# Fitting a minibinder to a bacterial galectin

A tryptophan sits on a loop of this bacterial galectin, at a site that also takes in a short helix and an exposed strand edge. A 71-residue minibinder is modelled against these features, using its own first helix and first strand. Everything said here about structures and binding comes from computation, not measurement.

The target sequence, possibly one domain of the protein, is: MYGIPKELDLSPVIGQFTTQVRVGQFDLQFTFGIVHLAVQTPVTLFRDGKPFARWEEGRWPDPGFYEIMNRNVLRCEVVSDRLIVFEFENGVVMHLEDSSDTYESMQIYFNGDADGWII

The starting binder is: MNFPIDLPEEMLEFLEGVAELNGEDLKESEVDFVYKDKEYSIFYSPDEDEGKLRVTLTDPDGNEYIDEYDI

Structure prediction before any mutation:
Amino acid sequence: MYGIPKELDLSPVIGQFTTQVRVGQFDLQFTFGIVHLAVQTPVTLFRDGKPFARWEEGRWPDPGFYEIMNRNVLRCEVVSDRLIVFEFENGVVMHLEDSSDTYESMQIYFNGDADGWII
Amino acid sequence: MNFPIDLPEEMLEFLEGVAELNGEDLKESEVDFVYKDKEYSIFYSPDEDEGKLRVTLTDPDGNEYIDEYDI
Repeated sequence: MYGIPKELDLSPVIGQFTTQVRVGQFDLQFTFGIVHLAVQTPVTLFRDGKPFARWEEGRWPDPGFYEIMNRNVLRCEVVSDRLIVFEFENGVVMHLEDSSDTYESMQIYFNGDADGWII
Repeated sequence: MNFPIDLPEEMLEFLEGVAELNGEDLKESEVDFVYKDKEYSIFYSPDEDEGKLRVTLTDPDGNEYIDEYDI
């Protein structure tokens, strides 16, 4: 299963805010209201086009990740088959990169459905 | 934060940042984490009427540890 599907509709994320973060043993997970996201590939936060916080598997997230908590997602876009971008109301931009070296890079679930998107 | 767990500095800074933000926003949040193969949960509960933020750590055995901050 390679690349982010073009059929993926992220519009349900827009207007939700980050209610929960889970630092798992091998992933970082976010709850945006009715949307649950788990990632195994690096996550980078940007402000004014400059990176300021990063998470990678096997590490704790940089402290700057607190800045997305309780923040509404204004925009969420599949930019390419390798990149999803979130823009939060406080100007933080989050990049989720789908590594070409892995079969599974992220899982996205809507409305508590057990059958999510496995990317 | 004054919990009976020896967390890395980066994680403490993250958790304290969430506490500061939740006190300002008066919103509830949850942070879960795995540490030394065990699961912990931290719940942030602001109380506007009392001007307090309650931060509750639940350890893997279900014990709760509560810390409070002025907001």

The tryptophan is the target's W60, and binder residues P8, M11, F33 and Y35 gather around it. The binder's helix lies against target P63, F65, Y66 and M69, while its strand pairs with the backbone of target T19, V21 and V23. Each mutant is made from, and compared with, the best design so far, called the working design.

## 1. E30H

Binder E30, in the first strand, makes backbone hydrogen bonds with target T19 and V21 and rests against Q20. Is E30H an upgrade or a downgrade for predicted binding?

Prediction: Neither; a sideways move. Histidine keeps the same contacts, probably because strand pairing relies on backbone atoms that both residues supply. The starting binder remains the working design.

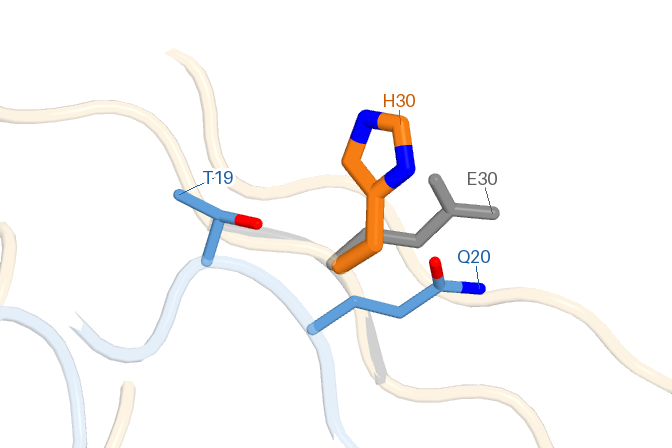
E30H beside target T19 and Q20, with the old side chain gray, the new one orange and target residues blue. Throughout, dashed lines are the polar contacts of just the one model drawn; some don't hold up in repeat predictions, and the text doesn't count them.

## 2. L21V

Binder L21, in the first helix, lies against target M69 and R71. Should we expect L21V to boost binding?

Prediction: Yes, a boost is likely. Valine touches target Y66, M69 and N70, although binder S29 loses its hydrogen bond to N70. The shorter nonpolar side chain may fit more comfortably against the end of the target's helix. This mutant becomes the working design.

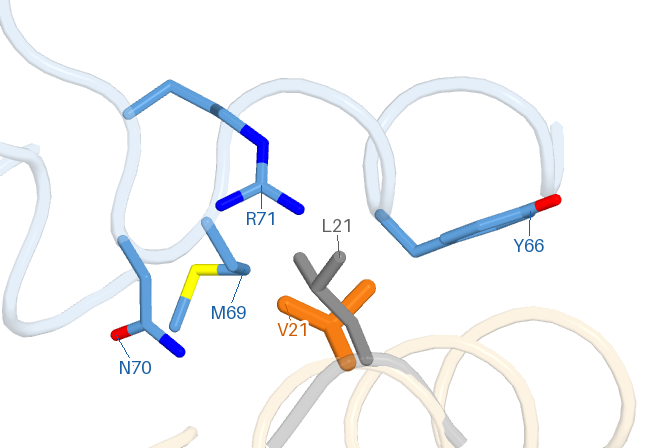
L21V with target Y66, M69, N70 and R71.

## 3. F14R/E39K

Binder F14, in the first helix, nestles among target V21, P63, F65 and Y66. Binder E39, in the second strand, forms a salt bridge with target R22. Would you expect F14R/E39K to loosen the binder's hold?

Prediction: Yes, it loosens greatly, and the mutant cannot be placed reliably on the target, so there are no new contacts to read. Arginine would bring charge into a nonpolar pocket, and lysine would face the like charge of R22. Either could be responsible, and the pair is dropped.

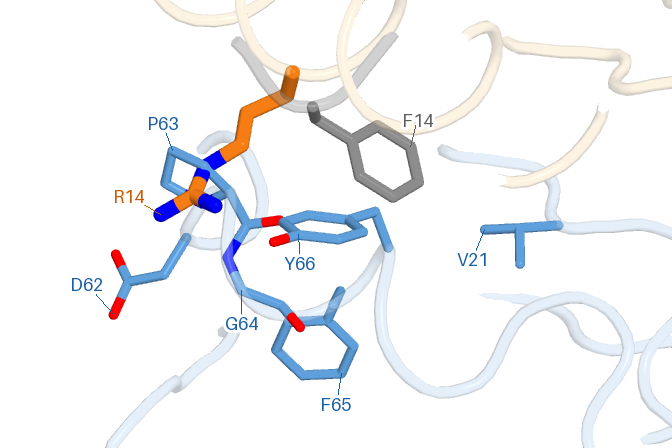
F14R laid onto the earlier design's pose, with target V21, D62, P63, G64, F65 and Y66.

## 4. E10Q

Binder E10, early in the first helix, touches target P63. Is predicted binding lower or higher after E10Q?

Prediction: Neither; essentially the same. Glutamine lies against target W60 and P63 and hydrogen-bonds to D62 and the backbone of W60 and P61. Binder S29 also regains its bond to target N70. These polar contacts may merely replace bonds to water, and the working design keeps E10.

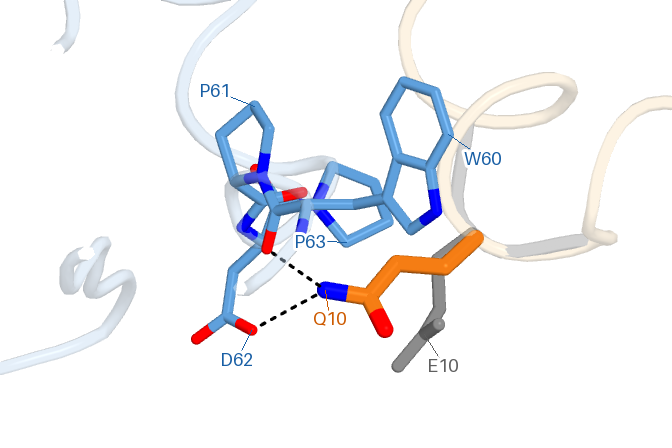
E10Q with target W60, P61, D62 and P63.

## 5. F33H

Binder F33, in the first strand, leans on target W60. For modelled binding, is F33H an upgrade or a downgrade?

Prediction: A large downgrade. Histidine touches target V23 and W60, and binder F14 and K27 gain contacts with W60 and F17 respectively. However, binder P8 and Y35 both lose W60. A smaller, more polar ring probably disturbs the nonpolar cluster around the tryptophan, so F33 stays.

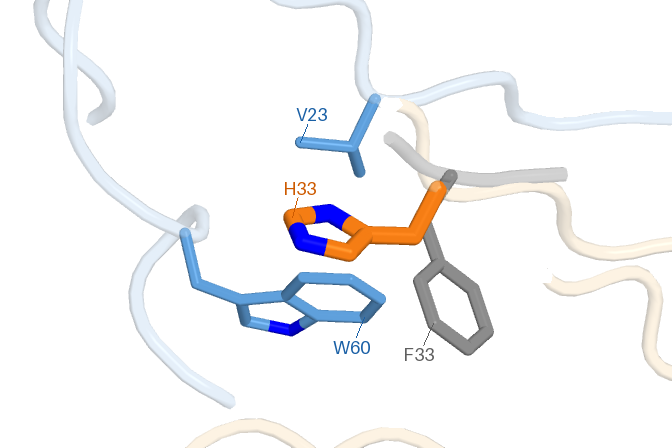
F33H with target V23 and W60.

## 6. E30Q

Binder E30 pairs with the backbone of target T19 and V21 and touches Q20. Should we expect E30Q to boost binding?

Prediction: No, expect no change. Glutamine preserves those contacts, and binder S29 bonds to target N70 again. As with histidine, losing the negative charge seems to matter little. The replacement is not carried forward.

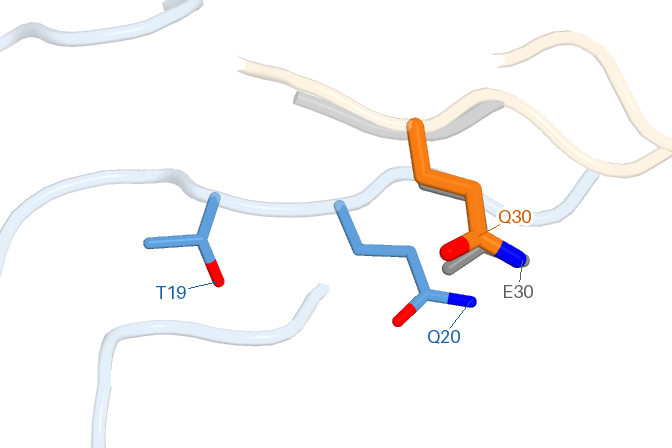
E30Q with target T19 and Q20.

## 7. F14W

Binder F14 occupies the pocket formed by target V21, P63, F65 and Y66. Would you expect F14W to loosen the binder's hold?

Prediction: Yes, it loosens. Tryptophan keeps those neighbours and reaches target W60 and M69 too. Binder S29 and D25 gain contacts with target N70, but D25 loses its salt bridge to R71, and binder P8 and Y35 leave W60. The larger ring may push the surrounding interface out of place, so F14 stays.

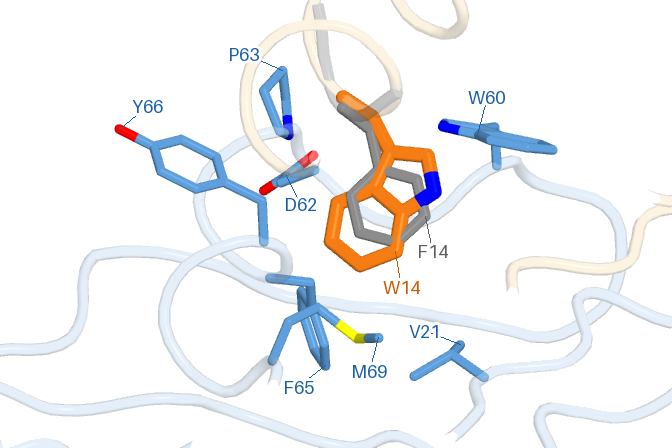
F14W with target V21, W60, D62, P63, F65, Y66 and M69.

## 8. F14W/D25Y

Binder F14 sits among target V21, P63, F65 and Y66. Binder D25, late in the first helix, hydrogen-bonds to target N70 and forms a salt bridge with R71. Is predicted binding lower or higher after F14W/D25Y?

Prediction: Much lower. The new tryptophan extends to target W60 and P61, bonding to the latter's backbone, while binder P8 and Y35 again lose W60. Tyrosine touches and hydrogen-bonds to target R71 but cannot pair with its charge. The drop exceeds that of F14W alone, suggesting that D25Y adds a cost in this setting. Neither is kept.

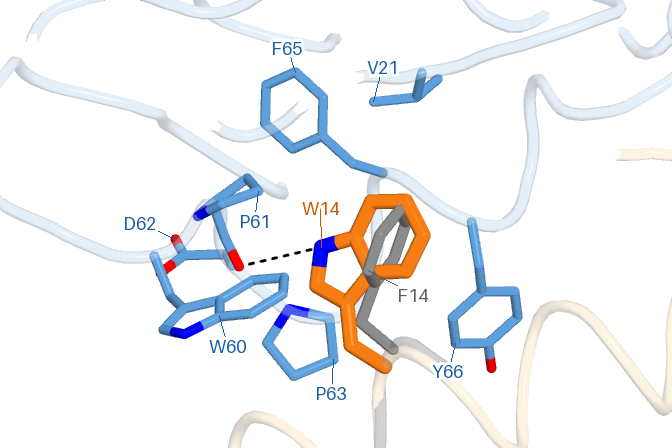
F14W in the double mutant, with target V21, W60, P61, D62, P63, F65 and Y66.

## 9. S29A

In the working design, binder S29 in the first strand only grazes target T19, M69 and N70. Is S29A an upgrade or a downgrade for predicted binding?

Prediction: Neither; a sideways move. Alanine still brushes T19 and M69. The serine's hydrogen bond to N70 comes and goes among the mutants, so its hydroxyl probably contributes little. The working design is unchanged.

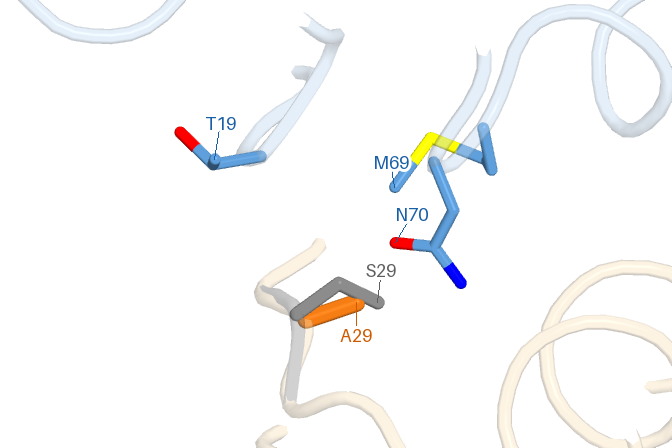
S29A with target T19, M69 and N70.

## 10. V21Y/E30Y

Binder V21 touches target Y66, M69 and N70, while binder E30 pairs with the target's strand and rests on Q20. Should we expect V21Y/E30Y to boost binding?

Prediction: No, expect a decline. Binder Y21 gives up M69 and N70, lying against target Y66, E67 and R71 and hydrogen-bonding to N90. Binder Y30 retains the glutamate's contacts. Excess bulk at position 21 would fit the earlier gain from shortening leucine, but neither tyrosine is tested alone. Both are set aside.

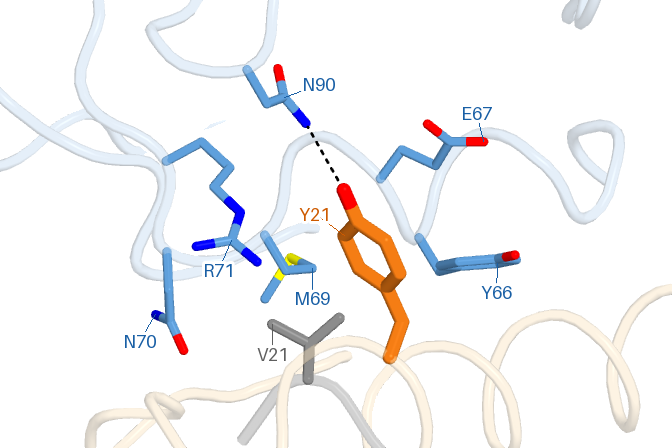
V21Y with target Y66, E67, M69, N70, R71 and N90.

## 11. F14Y/E30Y

Binder F14 contacts target V21, P63, F65 and Y66, and binder E30 runs alongside target T19, Q20 and V21. Would you expect F14Y/E30Y to loosen the binder's hold?

Prediction: Yes, it loosens greatly. Position 30 keeps its contacts, but binder Y14 no longer touches target V21, and binder P8 and Y35 lose W60. The added hydroxyl may be hard to accommodate in the nonpolar pocket, although a cost from E30Y cannot be excluded. The pair is dropped.

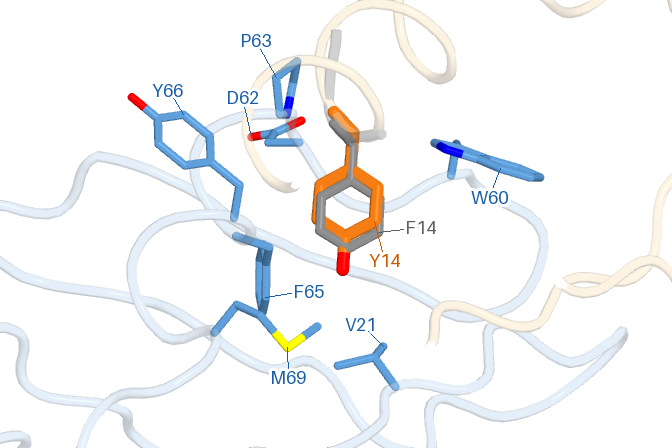
F14Y with target V21, W60, D62, P63, F65, Y66 and M69.

## 12. M11G/F14V

Binder M11, in the first helix, rests on target W60, and binder F14 fills the pocket of target V21, P63, F65 and Y66. Is predicted binding lower or higher after M11G/F14V?

Prediction: Lower. Glycine scarcely reaches W60, and valine touches only W60 and P63. Binder L7 and L15 pick up contact with W60, but binder Y35 loses it, and binder N22 loses its hydrogen bond to target N70. The pair probably leaves nonpolar space unfilled, and glycine may also weaken the helix. Neither is kept.

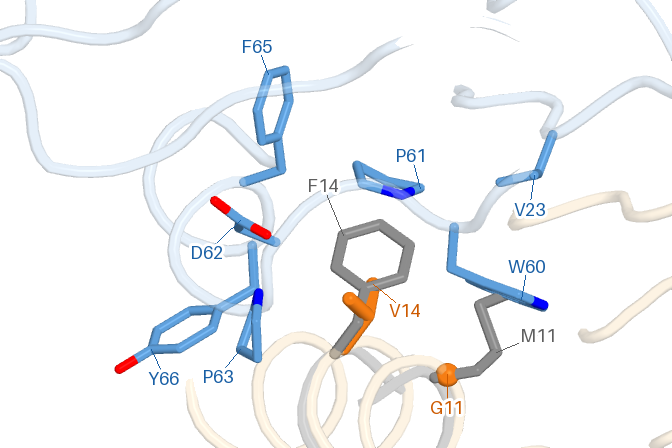
M11G/F14V with target V23, W60, P61, D62, P63, F65 and Y66.

## 13. K27Q/V34N

Binder K27, in a loop, touches target N70. Binder V34, in the first strand, pairs with the backbone of target V23 and touches G24. For modelled binding, is K27Q/V34N an upgrade or a downgrade?

Prediction: Neither; a sideways move. Both positions keep their contacts, with glutamine adding target F17 and asparagine adding target Q25, while binder V21 loses target M69. The intact strand pairing may explain the tolerance. The working design stands.

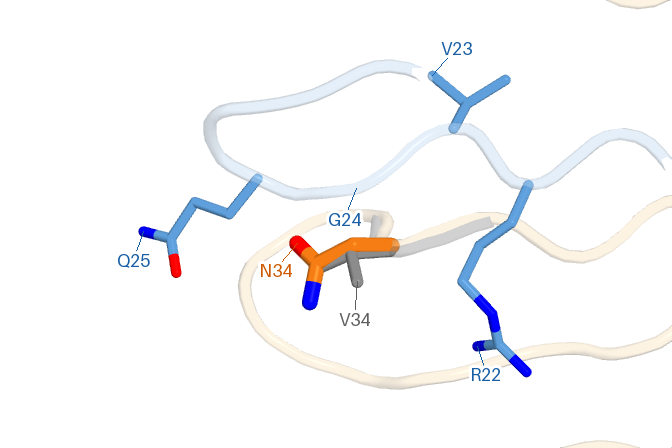
V34N with target R22, V23, G24 and Q25.

## 14. D37S/E39D

Binder D37, in a loop, hydrogen-bonds to target Q25, and binder E39 forms a salt bridge with target R22. Should we expect D37S/E39D to boost binding?

Prediction: No, expect no change. Serine makes only glancing contact with Q25, while aspartate maintains the salt bridge. The bond to Q25 therefore looks dispensable, and either acid seems able to reach R22. The pair is not carried forward.

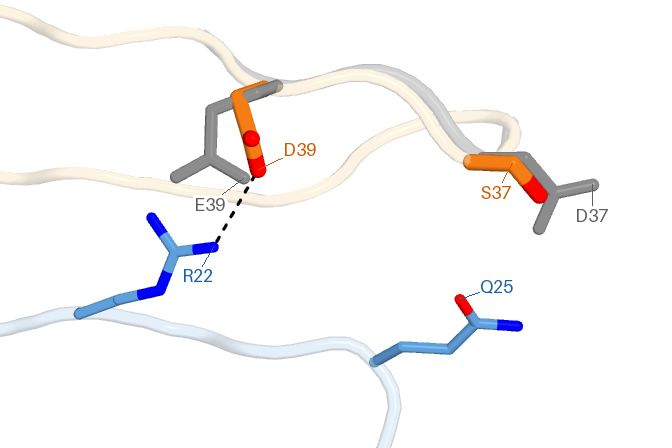
D37S/E39D with target R22 and Q25.

## 15. G17N

Binder G17, in the first helix, lies just within reach of target Y66. Would you expect G17N to loosen the binder's hold?

Prediction: Yes, it loosens. Asparagine presses against Y66, and binder V21 loses contact with target M69. That loss also occurs with K27Q/V34N, so it cannot explain the decline by itself. A polar side chain may crowd the place where the helices approach each other, and G17 stays.

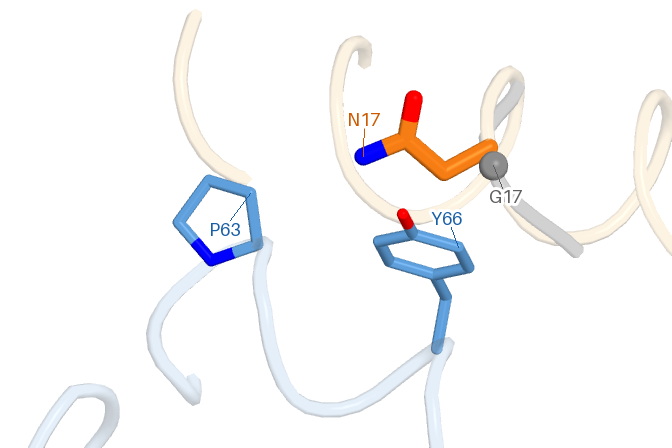
G17N with target P63 and Y66.

## 16. M11F/V34I

Binder M11 rests on target W60, while binder V34 pairs with the backbone of target V23 and touches G24. Is predicted binding lower or higher after M11F/V34I?

Prediction: Higher. Phenylalanine contacts target V23, W60 and P61, and isoleucine keeps the valine's contacts. Binder D25 now lies against target N70, and binder S29 regains its bond there. The aromatic ring may fill out the cluster around W60, and isoleucine suits a strand, but their contributions cannot be separated. This mutant becomes the working design.

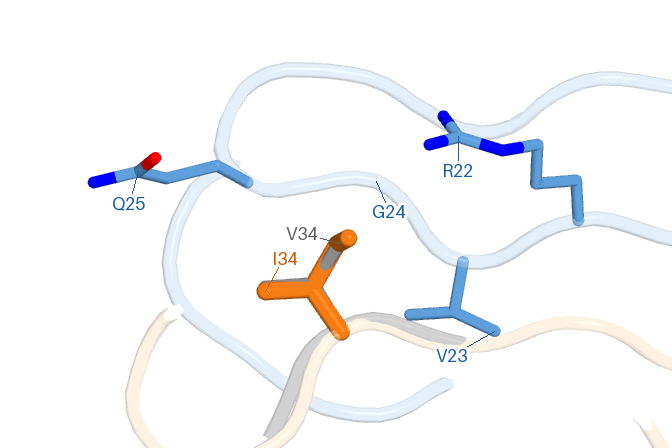
V34I with target R22, V23, G24 and Q25.

## The resulting design

The best design overall is M11F/L21V/V34I. It is predicted to bind far better than the starting binder, and its interface is modelled with confidence.

Its sequence is: MNFPIDLPEEFLEFLEGVAEVNGEDLKESEVDFIYKDKEYSIFYSPDEDEGKLRVTLTDPDGNEYIDEYDI

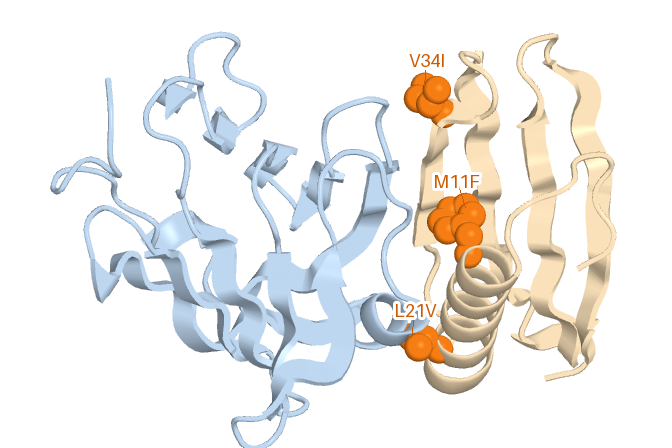
The whole final complex, with the target pale blue, the binder pale orange and the side chains that differ from the start as orange spheres.

## What this target wants

The predictions favor a nonpolar cluster around target W60, built from binder P8, F11, F33 and Y35, with phenylalanine at binder position 14 in the pocket of target V21, P63, F65 and Y66. Near target Y66, they favor small binder residues: glycine at 17 and valine at 21.

Binder positions 30, 32 and 34 carry the backbone pairing with the target's strand. Position 30 accepts glutamate, histidine or glutamine, and the best design has isoleucine at 34, introduced together with F11. It also retains acids at binder position 25, beside target N70, and at 39, facing target R22. Extra polar contacts from binder position 10 bring no predicted gain, and positions 27, 29 and 37 appear tolerant.

The predictions argue against histidine at binder position 33, asparagine at 17 and tryptophan at 14. Every other replacement of F14, and tyrosine at 21 or 25, also fares poorly, though only in combinations. Above all, avoid changes that pull binder P8 and Y35 away from target W60, a recurring feature of mutants with weaker predicted binding.